Substitutions in a 63-residue minibinder against the deamidase CheD

The target is the probable chemoreceptor glutamine deamidase CheD from Methanonatronarchaeia.

Target sequence: MKIYSDRDDIGKDKEEINVGIGEYHISKNGKTLKTNGLGSCVGIAIYDTEKNNAGLLHAMLPSFEDSKDENTGKYVDTGIEELVGKLKEEGSEHRNLEAKVVGGSNMFDFSGENGTIGERNIKAAREKLQELNIPLIKEDTGGDYGRSIKLNPGSWDIEIKSVKKGVREI

Starting binder sequence: MSRRERRREGRRLIVKAIDNLGTPELIRAAIRENERIAERYKDDGEIQDIAKGMIWSLEQRLQ

In silico complex, binder last:
Amino acid sequence: MKIYSDRDDIGKDKEEINVGIGEYHISKNGKTLKTNGLGSCVGIAIYDTEKNNAGLLHAMLPSFEDSKDENTGKYVDTGIEELVGKLKEEGSEHRNLEAKVVGGSNMFDFSGENGTIGERNIKAAREKLQELNIPLIKEDTGGDYGRSIKLNPGSWDIEIKSVKKGVREI
Amino acid sequence: MSRRERRREGRRLIVKAIDNLGTPELIRAAIRENERIAERYKDDGEIQDIAKGMIWSLEQRLQ
């Protein structure tokens, strides 16, 4: 019977899945999904509330516009479609899916005819989720600062870190 | 080339620059490419927004 505290062992057992720019990844085993560096990009979390399955997408641009580009995770519209498809391949049921969206900031002075890229990414995320009938439960979008996030399976909380606003949860 | 076509080209160049980020050296190359794109398109606010945002995001990954 051990009497010692094994503090160090506890800290080493946790693994996180890093979601890079233009990527999406799925967690089926309770691992946290994280992504850094959300400026005008959006992080889109989609999870199955019944099966403890979750995915995270880090998308750069609102819409797929060049059929020669093979990496569809760069785009909000095709990235959401693929993430949902992958979740369903892994056993999720469409009717159980919920979503949260973070990011889409305007970190630079930009004067454009169609709004900022961040605003367009937010709009594209809302529209695609509505098209797919996936409820958007919470969002933390816009502003003028960068964010990094962790999605915690089970609770579905998103921890949001930013220099300007500190640490928040949604 | 029209302004619309030039902007589309700028967006394409940015998304292509991040196609291969498997090593720190490739990430640094992507940063340099986005810096070149930002300079080339300094008269286009949308491309500036995307490219500068991308540089910032790539730098976070080198941490």
């Amino acid at each position: 019977m051990k009497i010692y505290s094994d503090r160090d062992d506890i800290g080493k057992d946790k693994e996180e899945i890093n979601v890079g720019i233009g990527e999406y990844h799925i967690s089926k085993n309770g691992k946290t999904l994280k992504t850094n560096g959300l400026g005008s990009c959006v992080g889109i979390a989609i999870y199955d509330t019944e099966k403890n399955n979750a995915g995270l997408l880090h998308a750069m641009l609102p819409s797929f516009e060049d059929s020669k580009d093979e990496n569809t995770g760069k785009y909000v519209d095709t990235g959401i479609e693929e993430l949902v498809g992958k979740l369903k391949e892994e056993g999720s049921e469409h009717r159980n899916l919920e979503a949260k969206v973070v990011g889409g900031s305007n970190m630079f002075d930009f004067s454009g005819e169609n709004g900022t890229i961040g605003e367009r990414n937010i709009k594209a995320a809302r529209e695609k989720l509505q098209e797919l009938n996936i409820p958007l439960i919470k969002e933390d979008t816009g502003g003028d600062y960068g964010r990094s996030i962790k999605l915690n399976p089970g609770s579905w909380d998103i921890e949001i870190k930013s220099v300007k606003k500190g640490v928040r949860e949604i | 080339m029209s302004r619309r076509e030039r902007r589309r080209e700028g967006r394409r160049l940015i998304v292509k620059a991040i196609d291969n980020l498997g090593t720190p050296e490739l990430i640094r190359a992507a940063i340099r490419e986005n810096e070149r794109i930002a300079e080339r398109y300094k008269d286009d606010g949308e491309i500036q927004d995307i490219a500068k945002g991308m540089i910032w995001s790539l730098e976070q990954r080198l941490q």

All structures and binding effects described here were predicted by computation; none were measured.

The first step combined three substitutions in the binder: R3Y and R12W in helix 1, and I50A in helix 3. Arg3 lightly touched the target's Glu113, Arg12 lightly touched its Asp66, and Ile50 packed against its Leu61 and Ile117. Computed binding went down sharply, and the model gave no trustworthy placement for the variant, so the start remained the running best. Alanine at 50 would leave less side chain to fill the space between Leu61 and Ile117, which may have contributed, but the three changes cannot be separated.

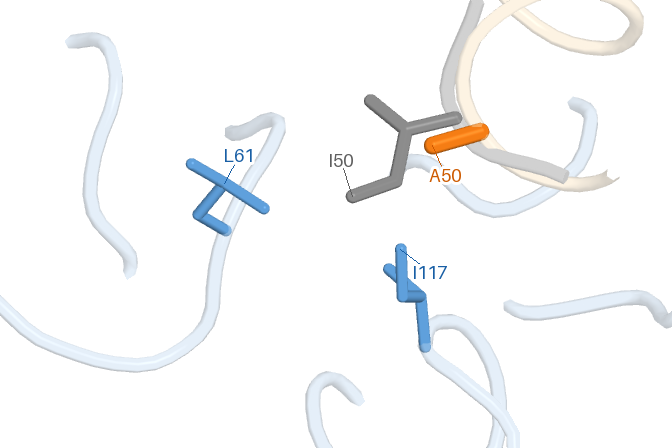
I50A beside target residues Leu61 and Ile117, with the old side chain in gray, the new one in orange and the target in blue. Here and below, any dashes link polar atoms that lie close in one sampled model; the text follows the consensus of the predictions, so the two can differ.

The second step tried R11K, E46D and G53F together on the starting binder. Arg11, in helix 1, packed on the target's Leu61 and paired with Glu65, though it also sat near the like-charged Arg120. Glu46, in helix 3, formed a salt bridge with Arg120, and Gly53 lightly touched Phe108. Predicted binding was greatly reduced, again without a reliable pose, and the running best stood. Two of the changes kept their charge while phenylalanine added much bulk, yet nothing here shows which one did the harm.

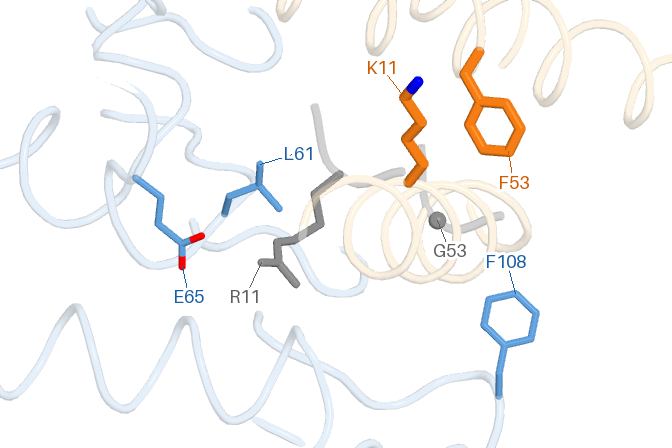
R11K and G53F, with target residues Leu61, Glu65 and Phe108.

In the third step, R11N was made alone, replacing the arginine that packed on the target's Leu61 and paired with Glu65. The substitution was expected to reduce affinity, and it was not kept. Asn11 still lay against Leu61 but no longer had a salt bridge with Glu65. The likely reason is the loss of positive charge beside an acidic target residue.

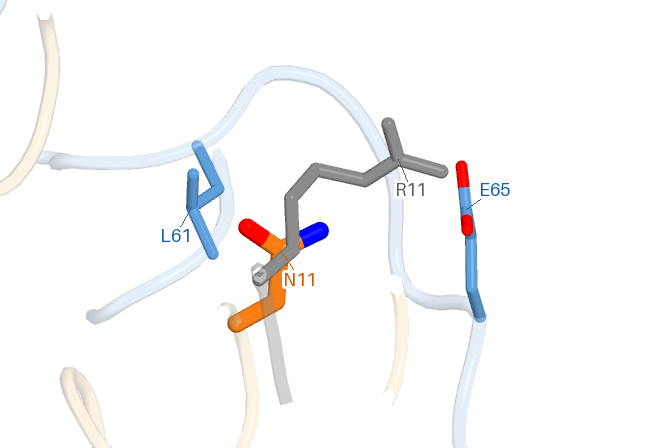
R11N, with target residues Leu61 and Glu65.

The fourth step was R3F, also alone. Arg3, near the start of helix 1, had only a slight contact with the target's Glu113. Predicted binding was essentially unchanged, and the running best was retained. Phe3 made no lasting contact with the target, which suggests that this position lies at the margin of the interface, where side-chain identity matters little.

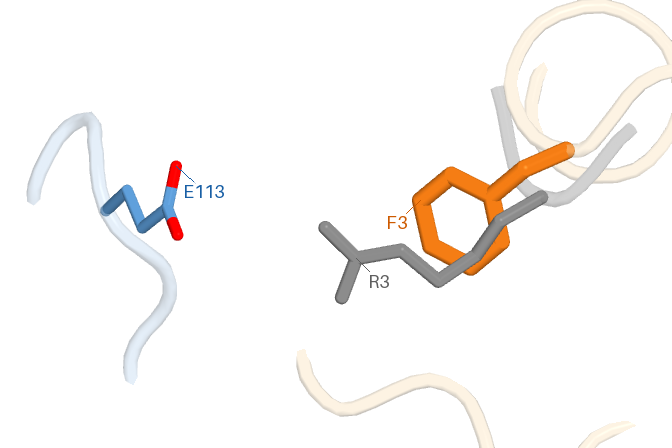
R3F, with target residue Glu113.

The fifth step returned to position 11 with R11A, removing the same arginine that contacted Leu61 and Glu65 of the target. Computed binding went down, and Arg11 was kept. Ala11 only grazed the target's Phe64, and both the packing on Leu61 and the salt bridge were gone. A short, uncharged side chain probably cannot replace either contribution.

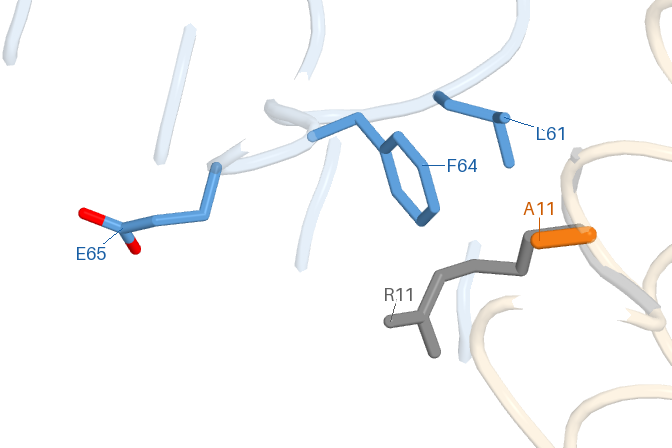
R11A, with target residues Leu61, Phe64 and Glu65.

The sixth step, I50K, placed a lysine in helix 3 where Ile50 had packed on the target's Leu61 and Ile117. It was expected to reduce affinity severely, and no dependable pose was found, so Ile50 stayed. The probable reason is that a charged side chain is poorly suited to a site lined by two greasy ones.

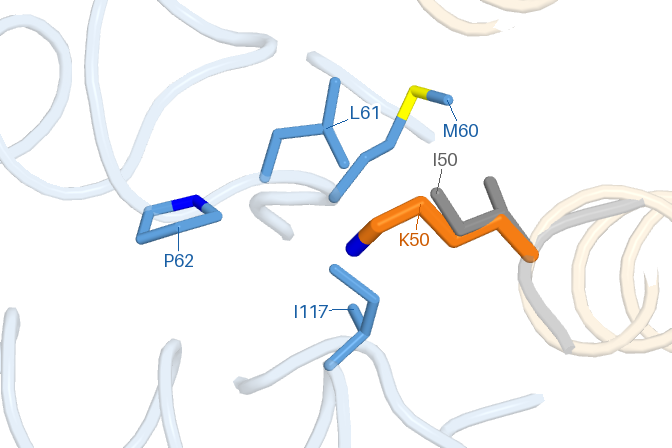
I50K laid onto the earlier design's pose, with target residues Met60, Leu61, Pro62 and Ile117.

The seventh step was V15P, in helix 1. Val15 packed on the target's Met60 and Lys74, and its backbone hydrogen-bonded to Lys74. Predicted binding was reduced, and the substitution was dropped. Pro15 kept the backbone bond and packed on Leu61, Lys74 and Tyr75, so lost contact at this position does not explain the result. A likelier cause is that proline fits poorly within a helix.

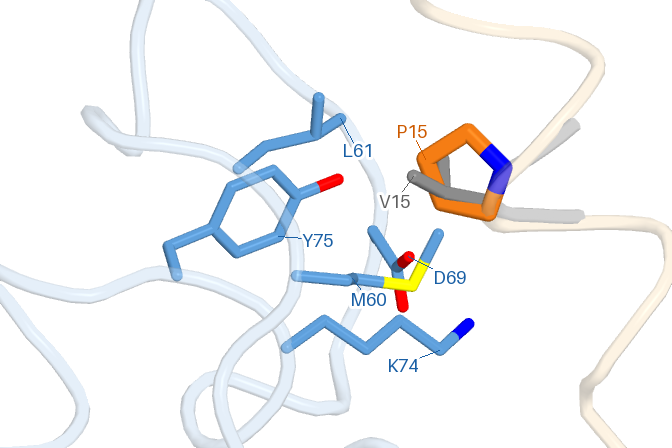
V15P, with target residues Met60, Leu61, Asp69, Lys74 and Tyr75.

The eighth step paired I18V in helix 1 with G53H in helix 3. Ile18 packed on the target's Ile21, Met60 and Lys74, while Gly53 only brushed Phe108. Computed binding went up by a large margin, and both substitutions were carried forward in a new running best. Val18 kept only the packing on Met60, but His53 packed on Gly39, Ser40, Asn106, Met107 and Phe108, and its side chain hydrogen-bonded to the backbone of Met107. The new histidine contacts are a plausible source of the gain, although the pair was never split.

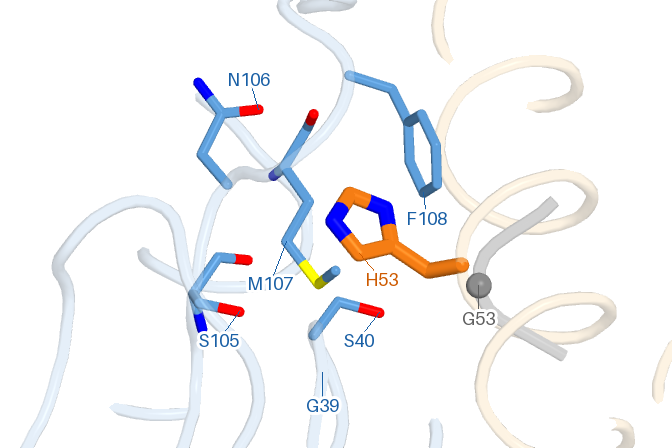
G53H, with target residues Gly39, Ser40, Ser105, Asn106, Met107 and Phe108.

The ninth step added D19S, L21M and Q60E to that running best. Binder Asp19 formed a salt bridge with the target's Lys74, binder Leu21 packed on the target's Ile21, and Gln60 packed on Gly37. Predicted binding was unchanged overall, and none of the three was adopted. Ser19 only skimmed Asn71 and Lys74, while Met21 and Glu60 kept their predecessors' packing. The Asp19 salt bridge may therefore contribute little, unless another change in the set offset its loss.

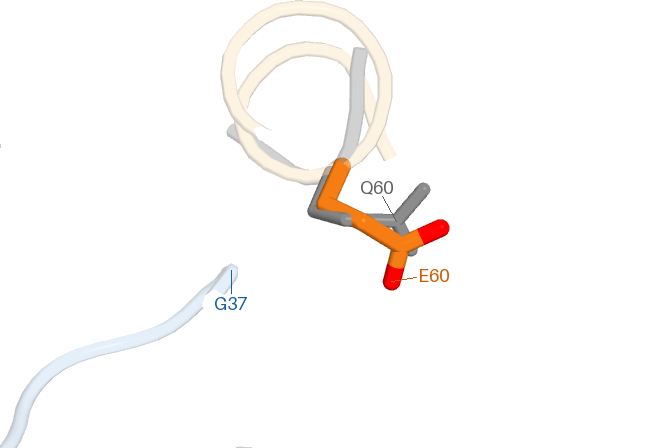
Q60E, with target residue Gly37.

The tenth step combined R8M and R11H in helix 1 with L58K in helix 3. Arg8 lightly touched the target's Glu65 and Asp66, Arg11 packed on Leu61 and paired with Glu65, and Leu58 packed on Ile21. The set was expected neither to enhance nor to reduce affinity appreciably, and the running best stayed as it was. Met8 packed on Glu65, His11 kept Leu61 but not the salt bridge, and Lys58 hardly met Ile21. Binder Arg4 now paired with Glu65, which may have made up for the charge lost at 11.

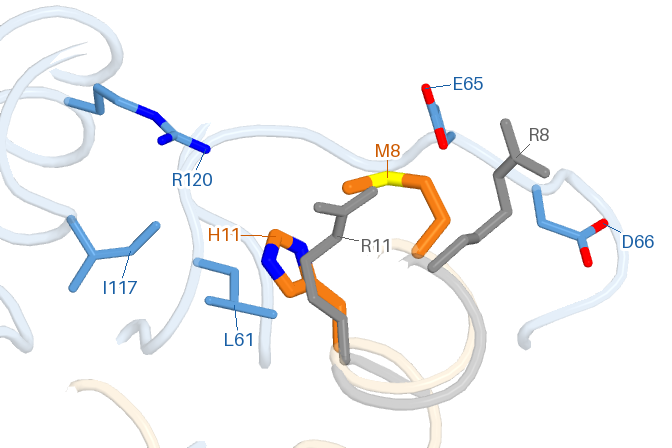
R11H and R8M, with target residues Leu61, Glu65, Asp66, Ile117 and Arg120.

The eleventh step joined V18L in helix 1 to D49E and K52E in helix 3. Val18 packed on the target's Met60; Asp49 packed on Phe110 and Ile117 and its side chain hydrogen-bonded to the backbone of Ile117; Lys52 packed on Phe108 and Phe110. Computed binding went down steeply, and all three were rejected. The binder shifted on the target: Leu18 lost steady contact, while Glu49 and Glu52 formed new hydrogen bonds around Ser40 and Cys41. Those added polar contacts do not explain the drop, and its cause cannot be assigned to one substitution.

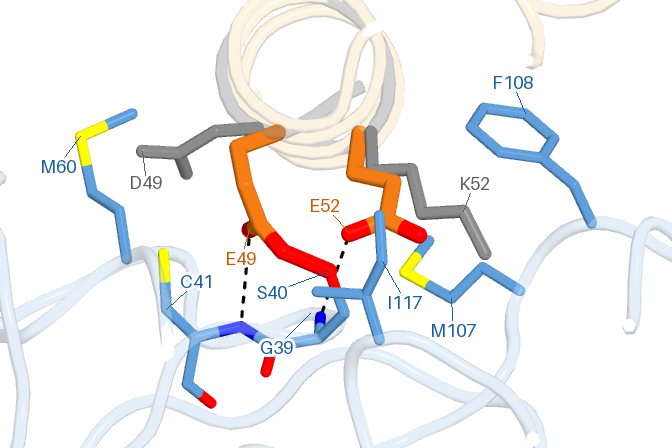
D49E and K52E, with the old binder laid onto the new pose, near target residues Gly39, Ser40, Cys41, Met60, Met107, Phe108 and Ile117.

The twelfth step tested D19Y with W56L. Asp19 formed its salt bridge with the target's Lys74, and Trp56, in helix 3, packed broadly on Gly37, Leu38, Gly39, Met107, Phe108 and Gly146. Predicted binding was greatly reduced, with no credible pose, and the running best was kept. Leucine is much smaller than tryptophan and probably could not cover the same surface, though D19Y may share the blame.

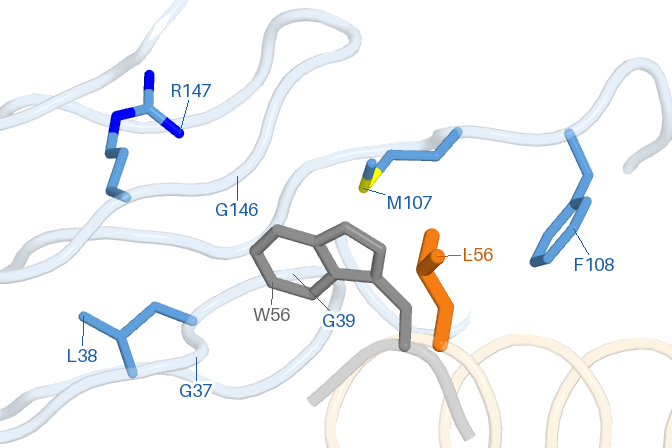
W56L, with target residues Gly37, Leu38, Gly39, Met107, Phe108, Gly146 and Arg147.

The thirteenth step was R61Q alone, near the end of helix 3, where Arg61 packed on the target's Ile21. Predicted binding was improved, and Gln61 joined Val18 and His53 in the new running best. Gln61 still packed on Ile21, and its side chain gained a hydrogen bond to the backbone of Asn36. A neutral amide group is well suited to such a bond, which probably accounts for the gain.

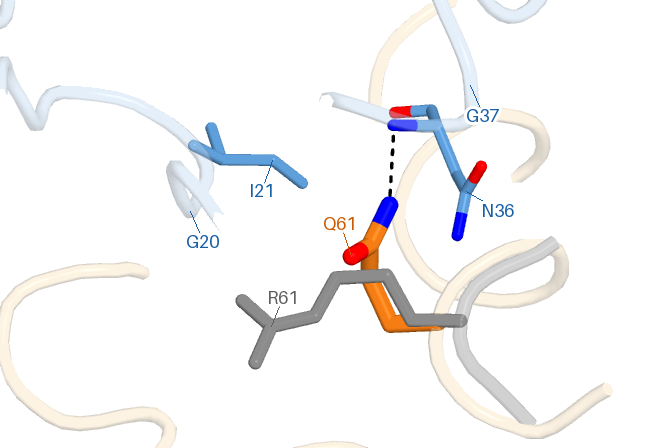
R61Q, with target residues Gly20, Ile21, Asn36 and Gly37.

The fourteenth step combined K42P, in a loop, with G45R, in helix 3. Lys42 had no lasting contact with the target, and Gly45 only slightly touched Phe110. Predicted binding was unchanged, so neither was carried forward. Pro42 also stayed free of the target, whereas Arg45 packed on Ser111 and its side chain hydrogen-bonded to the backbone of Asp109 and Ser111. The contacts do not show why these additions brought no net benefit.

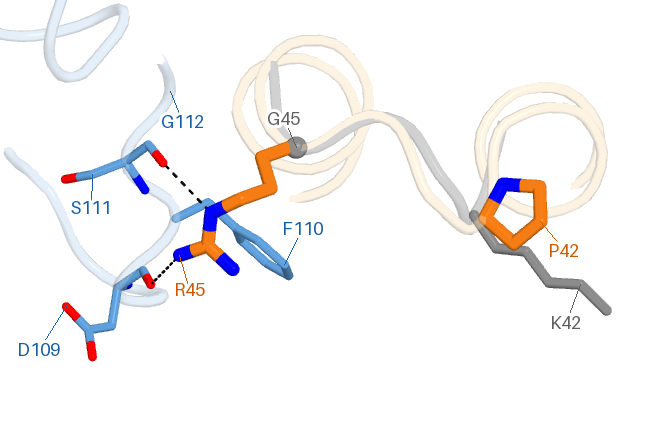
G45R and K42P, with target residues Asp109, Phe110, Ser111 and Gly112.

The fifteenth step, I50M, replaced the isoleucine packed on the target's Leu61 and Ile117. It was expected to leave affinity about level, and Ile50 was retained. Met50 packed on the same two residues, so a second sizeable, uncharged side chain seems to serve this greasy site equally well.

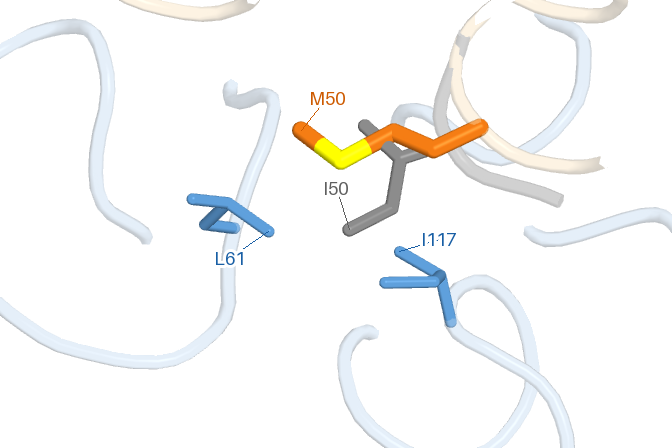
I50M, with target residues Leu61 and Ile117.

The sixteenth step brought together V15A, G45Q and K52H. Val15 packed on the target's Leu61, Lys74 and Tyr75, with a backbone hydrogen bond to Lys74; Gly45 barely met Phe110; Lys52 packed on Phe108 and Phe110. Computed binding went up, and all three entered the running best. Ala15 kept the backbone bond and the Lys74 packing, His52 held both phenylalanines, and Gln45 packed on Ser111 while its side chain hydrogen-bonded to that residue's backbone. The Gln45 contacts may have helped, but the three effects were not separated.

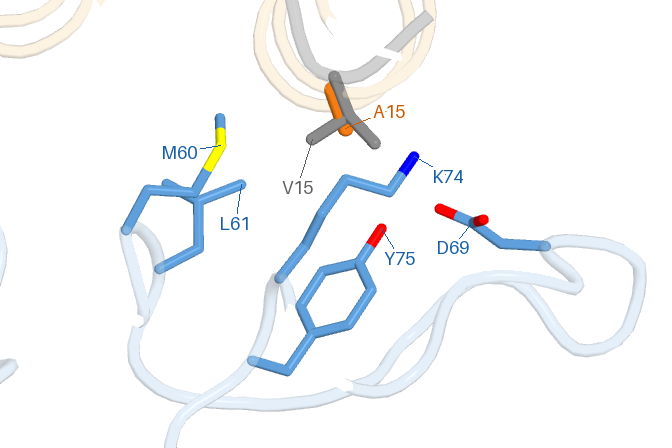
V15A, with target residues Met60, Leu61, Asp69, Lys74 and Tyr75.

That running best was the overall best design, with predicted binding far stronger than the start's. It carries V15A, I18V, G45Q, K52H, G53H and R61Q.

Final binder sequence: MSRRERRREGRRLIAKAVDNLGTPELIRAAIRENERIAERYKDDQEIQDIAHHMIWSLEQQLQ

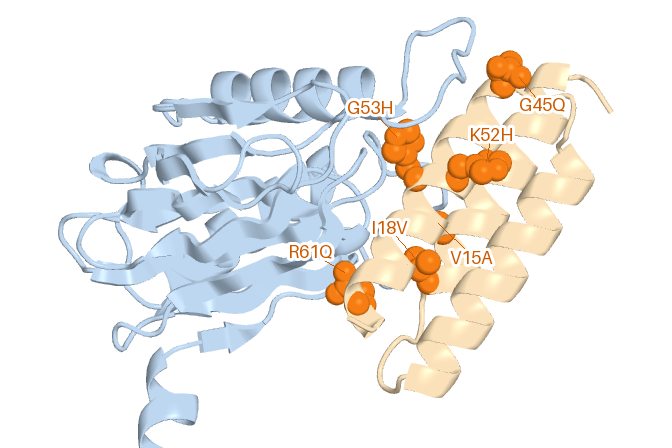
The whole final complex, with the target in pale blue, the binder in pale orange and the side chains that differ from the start shown as orange spheres.

The predictions favor a binder that meets this target with one face of helix 3, supported by helix 1. At position 50, facing Leu61 and Ile117, they favor a sizeable, uncharged, greasy side chain: isoleucine and methionine were equivalent, and lysine alone was severely harmful. At 56, tryptophan covers the surface from Gly37 to Gly39 and around Met107, Phe108 and Gly146; leucine failed there, though only alongside D19Y. At 53, histidine reaches the Met107 backbone and came with the largest gain, shared with I18V.

At 61, glutamine is the best-supported polar choice, since it was tested alone. Glutamine at 45 and histidine at 52 are reasonable, but their gain was shared with V15A. At 11, arginine suits acidic Glu65: alanine and asparagine each weakened predicted binding, while histidine was tolerated only in a set where Arg4 paired with Glu65. At 15, proline is best avoided, and alanine is acceptable in the final combination.

Position 3 appears permissive, as phenylalanine there changed nothing. Acidic residues at 49 and 46 sit well in the final model, near Ile117 and Arg120 respectively, but substitutions there were tried only in failed groups. The same doubt covers glutamate at 52 and leucine at 18. Above all, the predictions advise against placing charge in the greasy site at 50, and against assuming that extra hydrogen bonds must improve binding.